# Antibody variants against a bacterial DUF488 family protein

An arginine on a loop, just past a tryptophan and a proline, is the landmark of this site on a bacterial DUF488 family protein. The binder is an antibody Fv.

Target sequence: MNIQIKRIYTAPSPSDGTRILVDRLWPRGLKKEDAKIDFWAKDVTPSNELRKWYHEDMEHRWDEFQRRYQNELNEHHEQLEQLRGMMEDKKVTLLTAAKNELRNHVIILKQLLEK

Starting design: VH: EVQLVESGGGLVQPGGSLRLSCAASGFDIEDSVMNWVRQAPGKGLEWVGEINEEFLGITTHYAESVKGRFTISRDDSKNSLYLQMNSLKTEDTAVYYCARLYNGFGDSDDNYLSRLPWGQGTTVTVSS VL: DIVMTQTPLSLSVTPGQPASISCKSSQSLLLGKDDTFLNWVLQKPGQSPQRLIYEVSNRASGVPDRFSGSGSGTDFTLKISRVEAEDVGVYYCMQYLDLTTFGQGTKLEIK

The predicted pose of the binder on its target:
């Protein structure tokens, strides 16, 4: 498996391989040339409705968020296959601004892509 | 209904301080990039700064003209945005707006989260 | 810093005539194939600014179809096909790729 997750604000490394942003917003406070983002996978981020629903009670909604986000991802089969094509025999780093490294949408996306 | 209401403007001497407030209703400010924008008398719009939180990471950014003097904060329990202005100068005289200036990708204008509200503004006058 | 330059800074238009406003950015606002970080804002006399056009060409809810936006990269245009009295105000372009910057504004008046 060639997938790692980093926060976008962690310094880029040559060992990152292909750097893919999985957030709905382009990074704030980083210039385009400094972000070193190879692809912005905006089409596979959680819907606004799902994100808002989760943020209303993140302590109790993580398990259901995971299920709902997986269901949303299944509806984006073409975009997921595009991502899988980028990952064939390459190191890939999925990037997010999310601060919680244990509970974020990119963890779920990584798990789905590794199946 | 999505609404932003600024308050706290007034007359202050150069070198003084002032704190502006922006009360939001109809959406949660913690889910949005919130901005302060000002307009000096007879002049155009000038971006002052922003505050954002994406999955528990709070960041702020400021225009160079105010960096080090102004601080943006928020109180999620009051659904309110603040601008602390220190070391005020006469060139800080303006109407100050809070606003959502742009949507996240994938938002539509029909989604209440993608509305781009501006407040009515609050006037700050810095004068001897 | 991305600088936004509008021309003209002032327009005086006879009702029913078209109007066109140019906005140029000092750097491309295009990211990837089709993501462009450019909005237009209108401030009517005595009012707060309001949304007008988002992502180059998409009209905000309630904006008449006589308004259209176009352009790419560094060059953008706002057009009003038939100017009406309620269109008076100051029009701003803004970028949000590298923080946020407004153009100088274009004041539209009726002759």
């Amino acid at each position: 498996m060639n997938i790692q997750i980093k926060r976008i604000y962690t310094a880029p490394s040559p060992s990152d391989g292909t750097r893919i942003l999985v957030d709905r917003l382009w990074p704030r406070g980083l210039k385009k040339e400094d972000a070193k983002i190879d692809f912005w996978a905006k089409d596979v981020t959680p819907s606004n409705e799902l994100r808002k629903w989760y943020h209303e009670d993140m302590e109790h909604r993580w398990d259901e968020f995971q299920r709902r986000y997986q269901n949303e991802l299944n509806e984006h089969h073409e975009q997921l296959e595009q991502l899988r094509g980028m990952m064939e025999d390459k190191k890939v780093t999925l990037l997010t601004a999310a601060k919680n490294e244990l509970r974020n949408h990119v963890i779920i996306l990584k798990q789905l892509l590794e199946k | 209904e999505v609404q932003l209401v600024e308050s706290g403007g007034g007359l202050v001497q150069p070198g003084g301080s002032l704190r502006l407030s922006c009360a939001a209703s109809g959406f949660d400010i913690e889910d949005s990039v919130m901005n302060w924008v000002r307009q000096a008398p007879g002049k155009g719009l000038e971006w002052v700064g922003e505050i954002n939180e994406e999955f528990l990471g709070i960041t702020t950014h400021y225009a160079e003209s105010v960096k080090g003097r102004f601080t943006i904060s928020r109180d999620d329990s009051k659904n309110s945005l603040y601008l602390q202005m220190n070391s005020l100068k006469t060139e800080d005289t303006a109407v100050y707006y809070c606003a959502r200036l742009y949507n996240g990708f994938g938002d539509s204008d029909d989604n209440y989260l993608s509305r781009l509200p501006w407040g009515q503004g609050t006037t700050v006058t810095v004068s001897s | 810093d991305i600088v936004m330059t509008q021309t003209p800074l002032s327009l005086s238009v006879t009702p029913g005539q078209p109007a066109s406003i140019s906005c140029k950015s000092s750097q491309s606002l295009l990211l990837g194939k089709d993501d462009t970080f450019l909005n237009w804002v209108l401030q009517k006399p005595g009012q707060s600014p309001q949304r007008l056009i988002y992502e180059v060409s998409n009209r905000a809810s309630g904006v008449p179809d006589r308004f259209s936006g176009s352009g790419s990269g560094t060059d953008f245009t706002l057009k009003i096909s038939r100017v009406e009295a309620e269109d008076v105000g100051v029009y701003y372009c803004m970028q949000y790729l590298d923080l946020t910057t407004f153009g100088q504004g274009t004041k539209l008046e009726i002759k």

Every structure and binding effect here is computed rather than measured. Binder residues carry H: for the heavy chain or L: for the light, and target residues have no prefix. Numbering is sequential along each chain. Each mutant is built on the running best, initially the starting design, and compared with it.

## L:D35E and L:L99D

These swaps lengthen L:Asp35 in CDR-L1 and make L:Leu99 in CDR-L3 acidic. The starting design has no reliable pose, so neither residue has known contacts. Under the pair, predicted affinity goes down. The mutant also lacks a dependable pose, leaving the cause open.

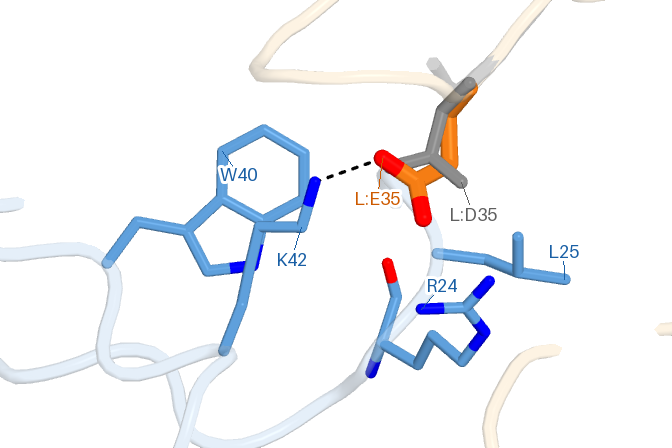
Overlay of L:D35E, with the old side chain gray, the new one orange, and target residues Arg24, Leu25, Trp40 and Lys42 blue. Only one of the repeated predictions is pictured each time, with dashes for its possible hydrogen bonds; the discussion ignores those that don't recur across predictions.

## H:L56H, H:G57W and H:F105E

H:Leu56 and H:Gly57 in CDR-H2 gain rings, while H:Phe105 in CDR-H3 trades its ring for an acid. Their original partners are likewise unknown. The swaps leave the Fv a weaker predicted binder, with no trustworthy structure to explain why.

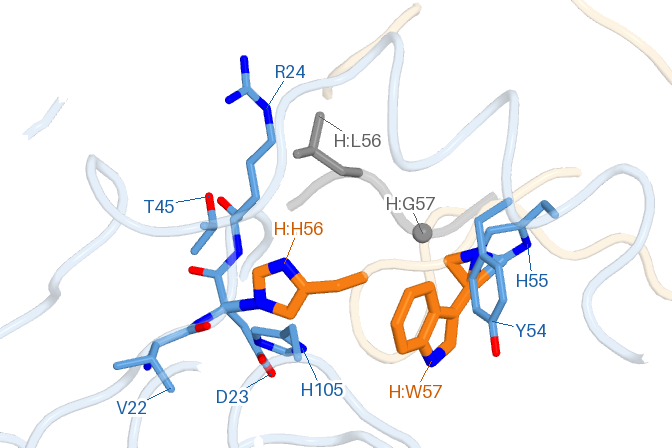
Overlay of H:L56H and H:G57W with target Asp23, Arg24, Tyr54 and His55.

## H:D31Y and H:D107H

Two aspartates without assigned contacts change, H:Asp31 in CDR-H1 and H:Asp107 in CDR-H3. Swapping in tyrosine and histidine is expected to strengthen binding, and this mutant becomes the running best.

A pose now emerges, with H:Tyr31 against the helical residues Lys52 and His55, while H:His107 has no lasting partner. Tyrosine may offer the lysine chain and histidine ring a broader surface than aspartate does, though either swap could contribute.

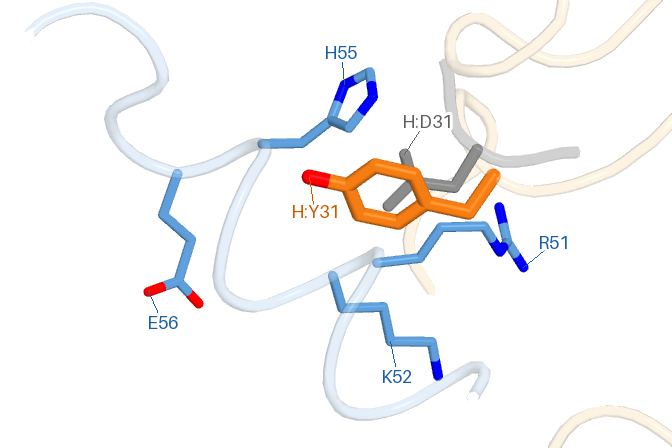
H:D31Y with target Arg51, Lys52, His55 and Glu56.

## H:Y31D and H:N103G

H:Tyr31, resting on Lys52 and His55, returns to aspartate, and H:Asn103, which grazes Leu25, becomes glycine. The prediction is a much worse binder. The pose becomes uncertain, perhaps because aromatic packing is lost and glycine loosens CDR-H3.

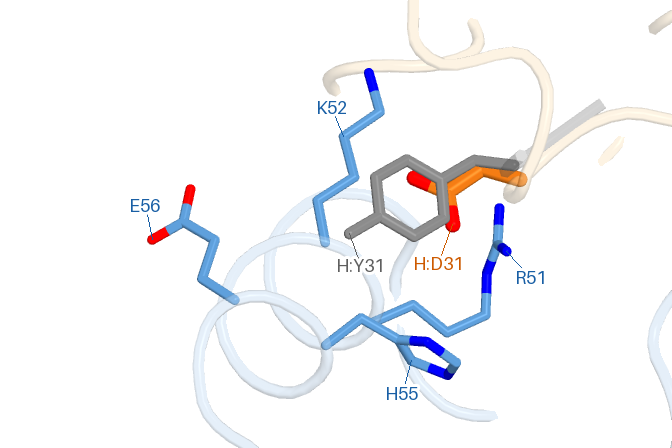
Overlay of H:Y31D with target Lys52 and His55.

## H:L56D, H:H107D and L:L31Y

Aspartates replace H:Leu56, which lies against Asp23 and Leu25, and H:His107, which has no steady contact. Tyrosine replaces L:Leu31 beside Trp26, Lys32 and Trp40. Under these swaps, computed affinity falls sharply. No clear pose remains. An acid next to Asp23 could be repelled, although the other swaps may share the blame.

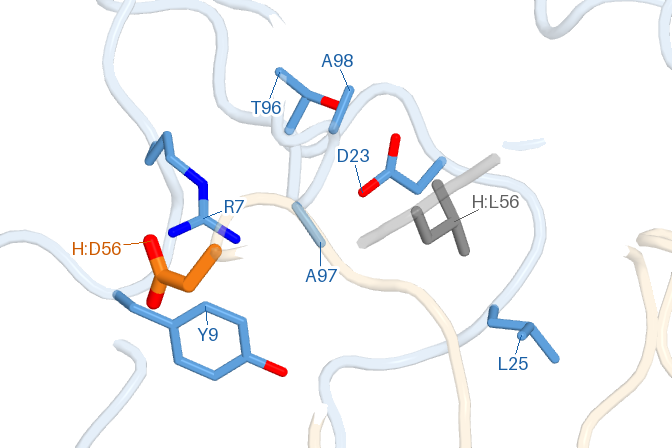
Overlay of H:L56D with target Asp23, Leu25, Ala97 and Ala98.

## H:E53D and L:L97K

H:Glu53, which touches Leu25 and forms a salt bridge with Arg51, is shortened. L:Leu97, lying on Trp26, becomes lysine. The pair leaves a far weaker predicted binder that cannot be placed reliably. Aspartate may fall short of Arg51, and lysine puts a charge where a hydrophobic side chain met the tryptophan.

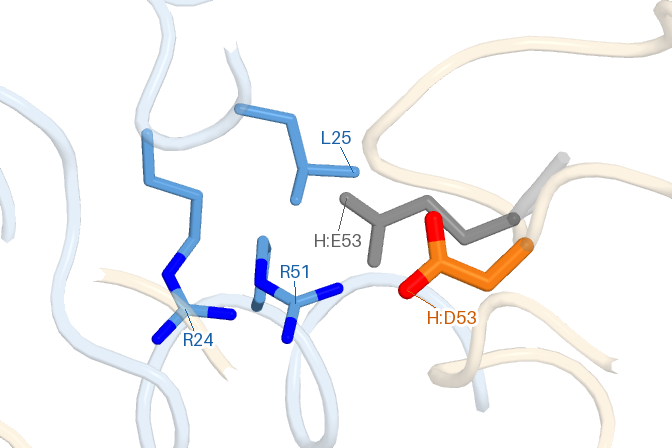
Overlay of H:E53D with target Arg24, Leu25 and Arg51.

## H:G104R and L:L99G

H:Gly104 brushes Arg24 and Leu25, and the backbone of L:Leu99 hydrogen-bonds to Arg28, the landmark arginine. Swapping in arginine and glycine, respectively, is expected to weaken binding greatly. The new contacts are unresolved. Positive charge near Arg24 is plausibly unwelcome, and glycine may loosen the backbone that holds Arg28.

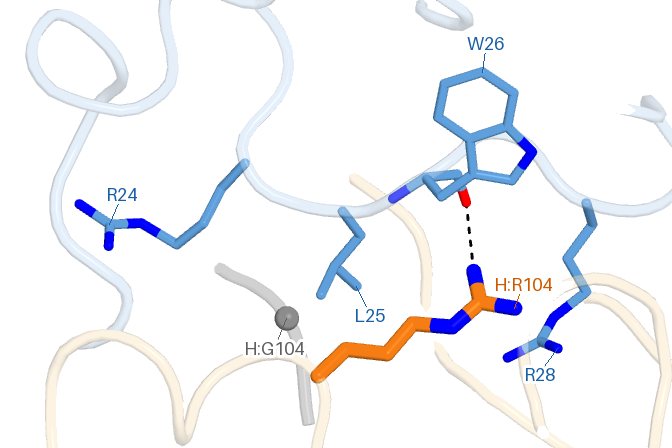
H:G104R with target Arg24, Leu25, Trp26 and Arg28.

## H:N52I, H:G106Y and H:L113D

Isoleucine replaces H:Asn52, which skims Leu25 and Arg28, and tyrosine replaces H:Gly106, which skims Lys42 and Asp43. H:Leu113, with no persistent target contact, becomes aspartate. The computed verdict is a much worse binder, without a settled pose. Such light contacts do not explain the loss, which may involve loop shape.

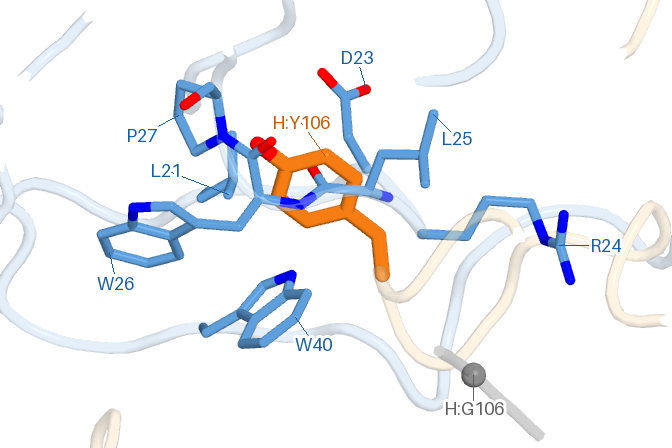
Overlay of H:G106Y with target Arg24, Leu25, Trp26 and Trp40.

## H:G104D, L:L31F and L:T100E

Acids replace H:Gly104, at the edge of Arg24 and Leu25, and L:Thr100, which just reaches Arg28. Phenylalanine replaces L:Leu31 against Trp26, Lys32 and Trp40. Under these swaps, predicted affinity rises sharply, and all three join the running best.

L:Phe31 keeps Trp26 and Trp40 while exchanging Lys32 for Ile37 and Phe39. L:Glu100 forms a salt bridge with Arg28, and H:Asp104 rests on Leu25. Elsewhere, H:Leu56 gains Ala97 and H:Glu53 loses Leu25. Fuller hydrophobic packing and the added charge pair are likely reasons, but their shares cannot be separated.

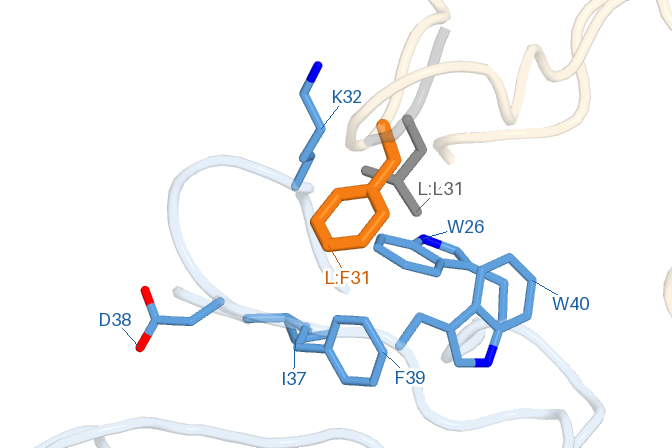
L:L31F with target Trp26, Ile37, Phe39 and Trp40.

## H:F105P and L:F31L

Proline replaces H:Phe105, which sits against Arg24, Asn48 and Arg51. L:Phe31, among Trp26, Ile37, Phe39 and Trp40, reverts to leucine. This leaves a far weaker modelled binder.

H:Pro105 meets Trp40 instead, and L:Leu31 regains Lys32 but misses Ile37 and Phe39. H:Val33 also loses Leu25, and L:Leu97 loses Lys32. The smaller side chains probably cannot fill the spaces the phenyl rings occupied.

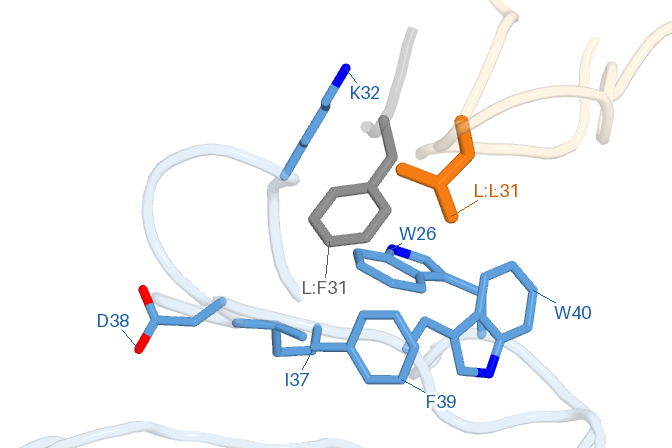
L:F31L with target Trp26, Lys32, Ile37, Phe39 and Trp40.

## H:E30N, H:F105Q and L:Y96L

H:Glu30 leans on His55, H:Phe105 covers Arg24, Asn48 and Arg51, and the L:Tyr96 backbone bonds to Arg28. Swapping in asparagine, glutamine and leucine, respectively, is predicted to make binding much weaker.

H:Asn30 and L:Leu96 only graze the former partners, and H:Gln105 lies on Trp40. H:Tyr102 gives up its hydrogen bond to Arg28 for one to the Trp26 backbone and contacts Leu25. A looser hold on Arg28 may compound the loss of the phenyl ring.

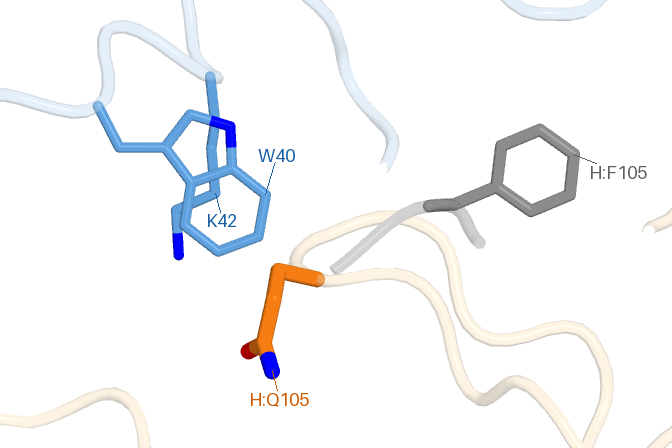
Overlay of H:F105Q with target Trp40 and Lys42.

## H:L113D, L:D35S and L:F37S

H:Leu113, now just reaching Asn48, becomes aspartate. Serines replace L:Asp35, which touches Trp40 and pairs with Lys42, and L:Phe37, which meets Trp26 and Trp40. The forecast is a much worse binder. No pose is convincing, plausibly because serine supplies neither the charge for Lys42 nor the bulk to cover the tryptophans.

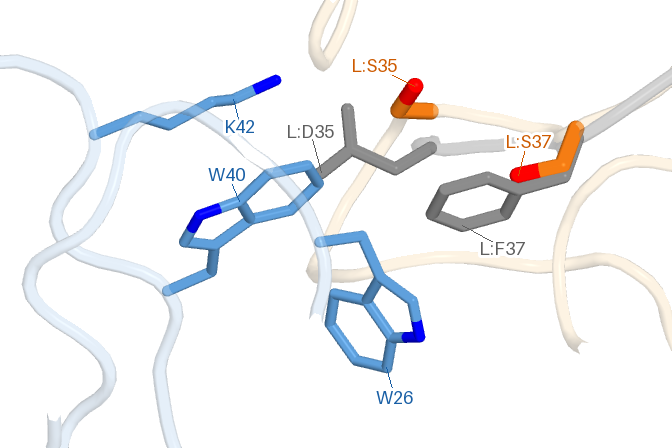
Overlay of L:D35S and L:F37S with target Trp26, Trp40 and Lys42.

## H:E53Q and H:D104Y

Two acids turn neutral: H:Glu53, the partner of Arg51, and H:Asp104, which rests on Leu25. Under these swaps, modelled affinity drops steeply, and the pose is undetermined. Glutamine cannot form the salt bridge, and tyrosine may crowd the target loop.

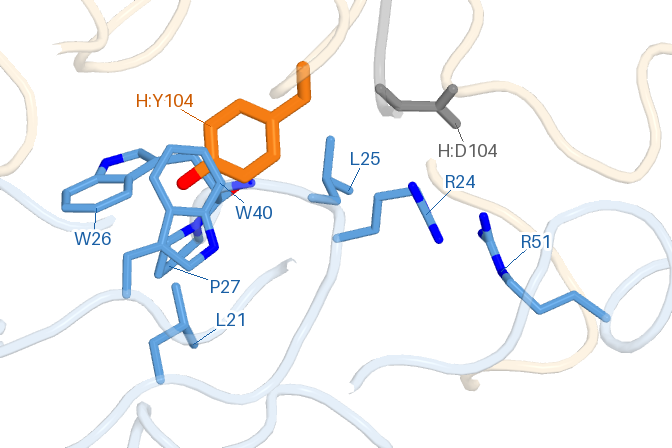
Overlay of H:D104Y with target Arg24, Leu25, Trp26 and Arg51.

## L:Y96D, L:D98G and L:L99S

All three swaps fall in CDR-L3. L:Tyr96 and L:Leu99 hold Arg28 through their backbones, L:Leu99 also touches Gly29, and L:Asp98 brushes Leu30 and Lys31. The changes leave a far weaker predicted binder with no firm placement. Backbone bonds need no particular side chain, but these smaller residues may fail to keep the loop in shape.

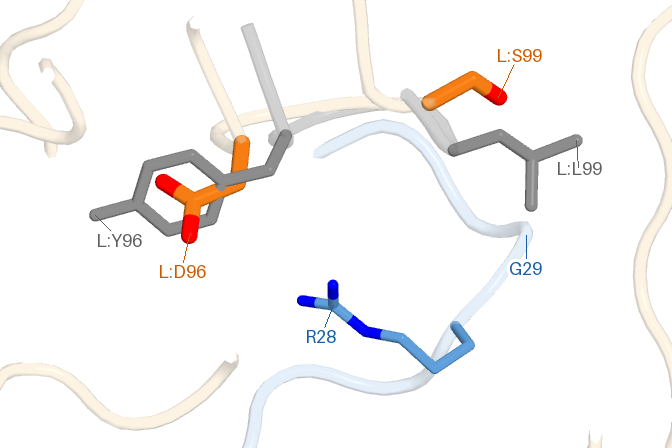
L:L99S and L:Y96D with target Arg28 and Gly29.

## H:Y31D, H:F105S and L:F31L

H:Tyr31 lies on Lys52, H:Phe105 on Arg24, Asn48 and Arg51, and L:Phe31 in the patch around Trp26 and Trp40. Swapping in aspartate, serine and leucine, respectively, is expected to weaken binding severely. New contacts cannot be assigned. Removing rings from separate patches probably costs too much packing.

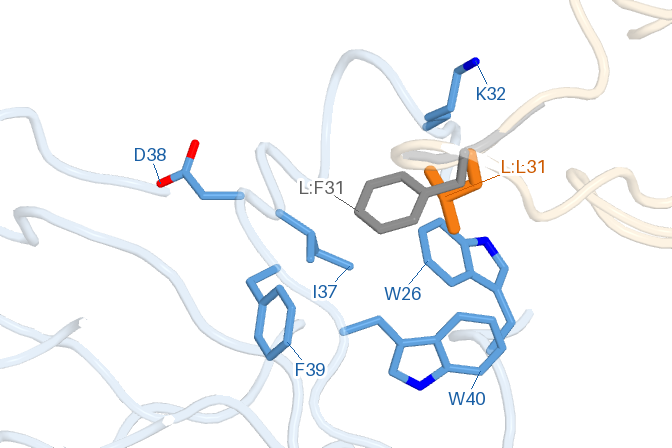
Overlay of L:F31L with target Trp26, Ile37, Phe39 and Trp40.

## H:L56D, L:D35N and L:E100T

Aspartate replaces H:Leu56, which nestles against Asp23, Leu25, Ala97 and Ala98 and bonds backbone to backbone with Lys99. L:Asp35 and L:Glu100, paired with Lys42 and Arg28, lose their charges. The prediction is a much worse binder.

The pose shifts. H:Asp56 touches Ala98 and Lys99 and bonds to the Lys99 and Asn100 backbones, while H:Phe55 gains Ala98 and Asn104. L:Asn35 hydrogen-bonds to Lys42, and L:Thr100 has no stable partner. These contacts apparently cannot repay the lost salt bridges and leucine packing.

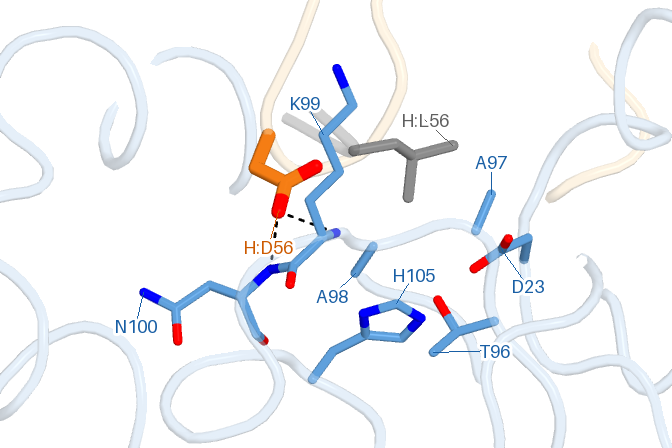
H:L56D with target Asp23, Ala98, Lys99 and Asn100.

## H:E30H and H:E53W

Histidine replaces H:Glu30 beside His55, and tryptophan replaces H:Glu53 opposite Arg51. Under the pair, computed affinity goes far down, and no credible pose is found. Losing the salt bridge while adding bulk is a likely cause.

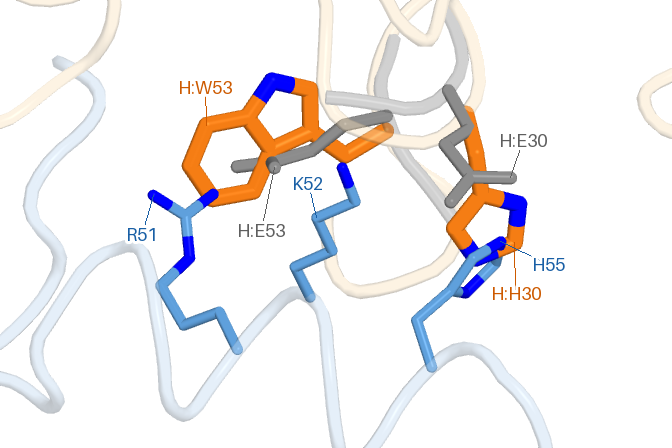
Overlay of H:E53W and H:E30H with target Arg51, Lys52 and His55.

## The overall best and what the target wants

The best design carries H:D31Y, H:G104D, H:D107H, L:L31F and L:T100E. It is predicted to bind far better than the start, with moderate confidence in the modelled interface.

Final design: VH: EVQLVESGGGLVQPGGSLRLSCAASGFDIEYSVMNWVRQAPGKGLEWVGEINEEFLGITTHYAESVKGRFTISRDDSKNSLYLQMNSLKTEDTAVYYCARLYNDFGHSDDNYLSRLPWGQGTTVTVSS VL: DIVMTQTPLSLSVTPGQPASISCKSSQSLLFGKDDTFLNWVLQKPGQSPQRLIYEVSNRASGVPDRFSGSGSGTDFTLKISRVEAEDVGVYYCMQYLDLETFGQGTKLEIK

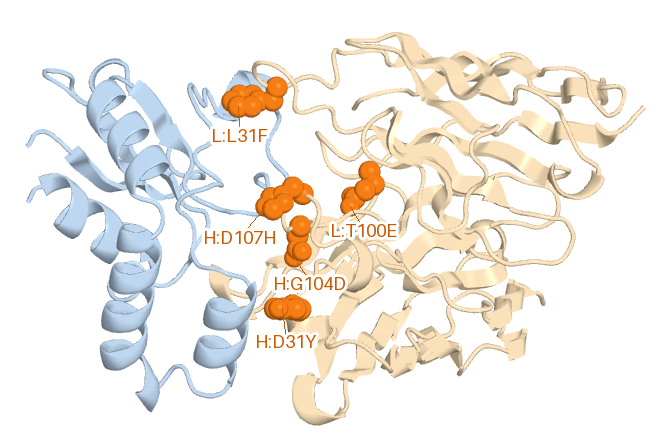
The whole complex, with the target pale blue, the binder pale orange, and side chains that differ from the start as orange spheres.

Every mutant combines swaps, so preferences at single positions are inferences. The predictions favor acids facing the target's basic residues: H:Glu50 and L:Glu100 at Arg28, H:Glu53 at Arg51, H:Asp28 at Lys52 and L:Asp35 at Lys42. Arg28 also takes hydrogen bonds from H:Tyr102 and the backbones of L:Tyr96 and L:Leu99, which argues for preserving the shape of CDR-L3.

For packing, they favor aromatic rings at L:Phe31 and L:Phe37 over Trp26 and Trp40, at H:Phe105 against Arg24, Asn48 and Arg51, and at H:Tyr31 along Lys52. In CDR-H2, H:Phe55 meets Arg51, Tyr54, Phe65 and His105, while H:Leu56 supplies a nonpolar side chain beside Asp23 and Leu25.

The predictions disfavor designs that remove the rings at H:31, H:105, L:31 or L:37, put an acid at H:56 or H:113, place a bulky residue at H:104, or shorten or neutralize H:Glu53. Negative charge appears most useful where it reaches a basic partner without displacing hydrophobic packing.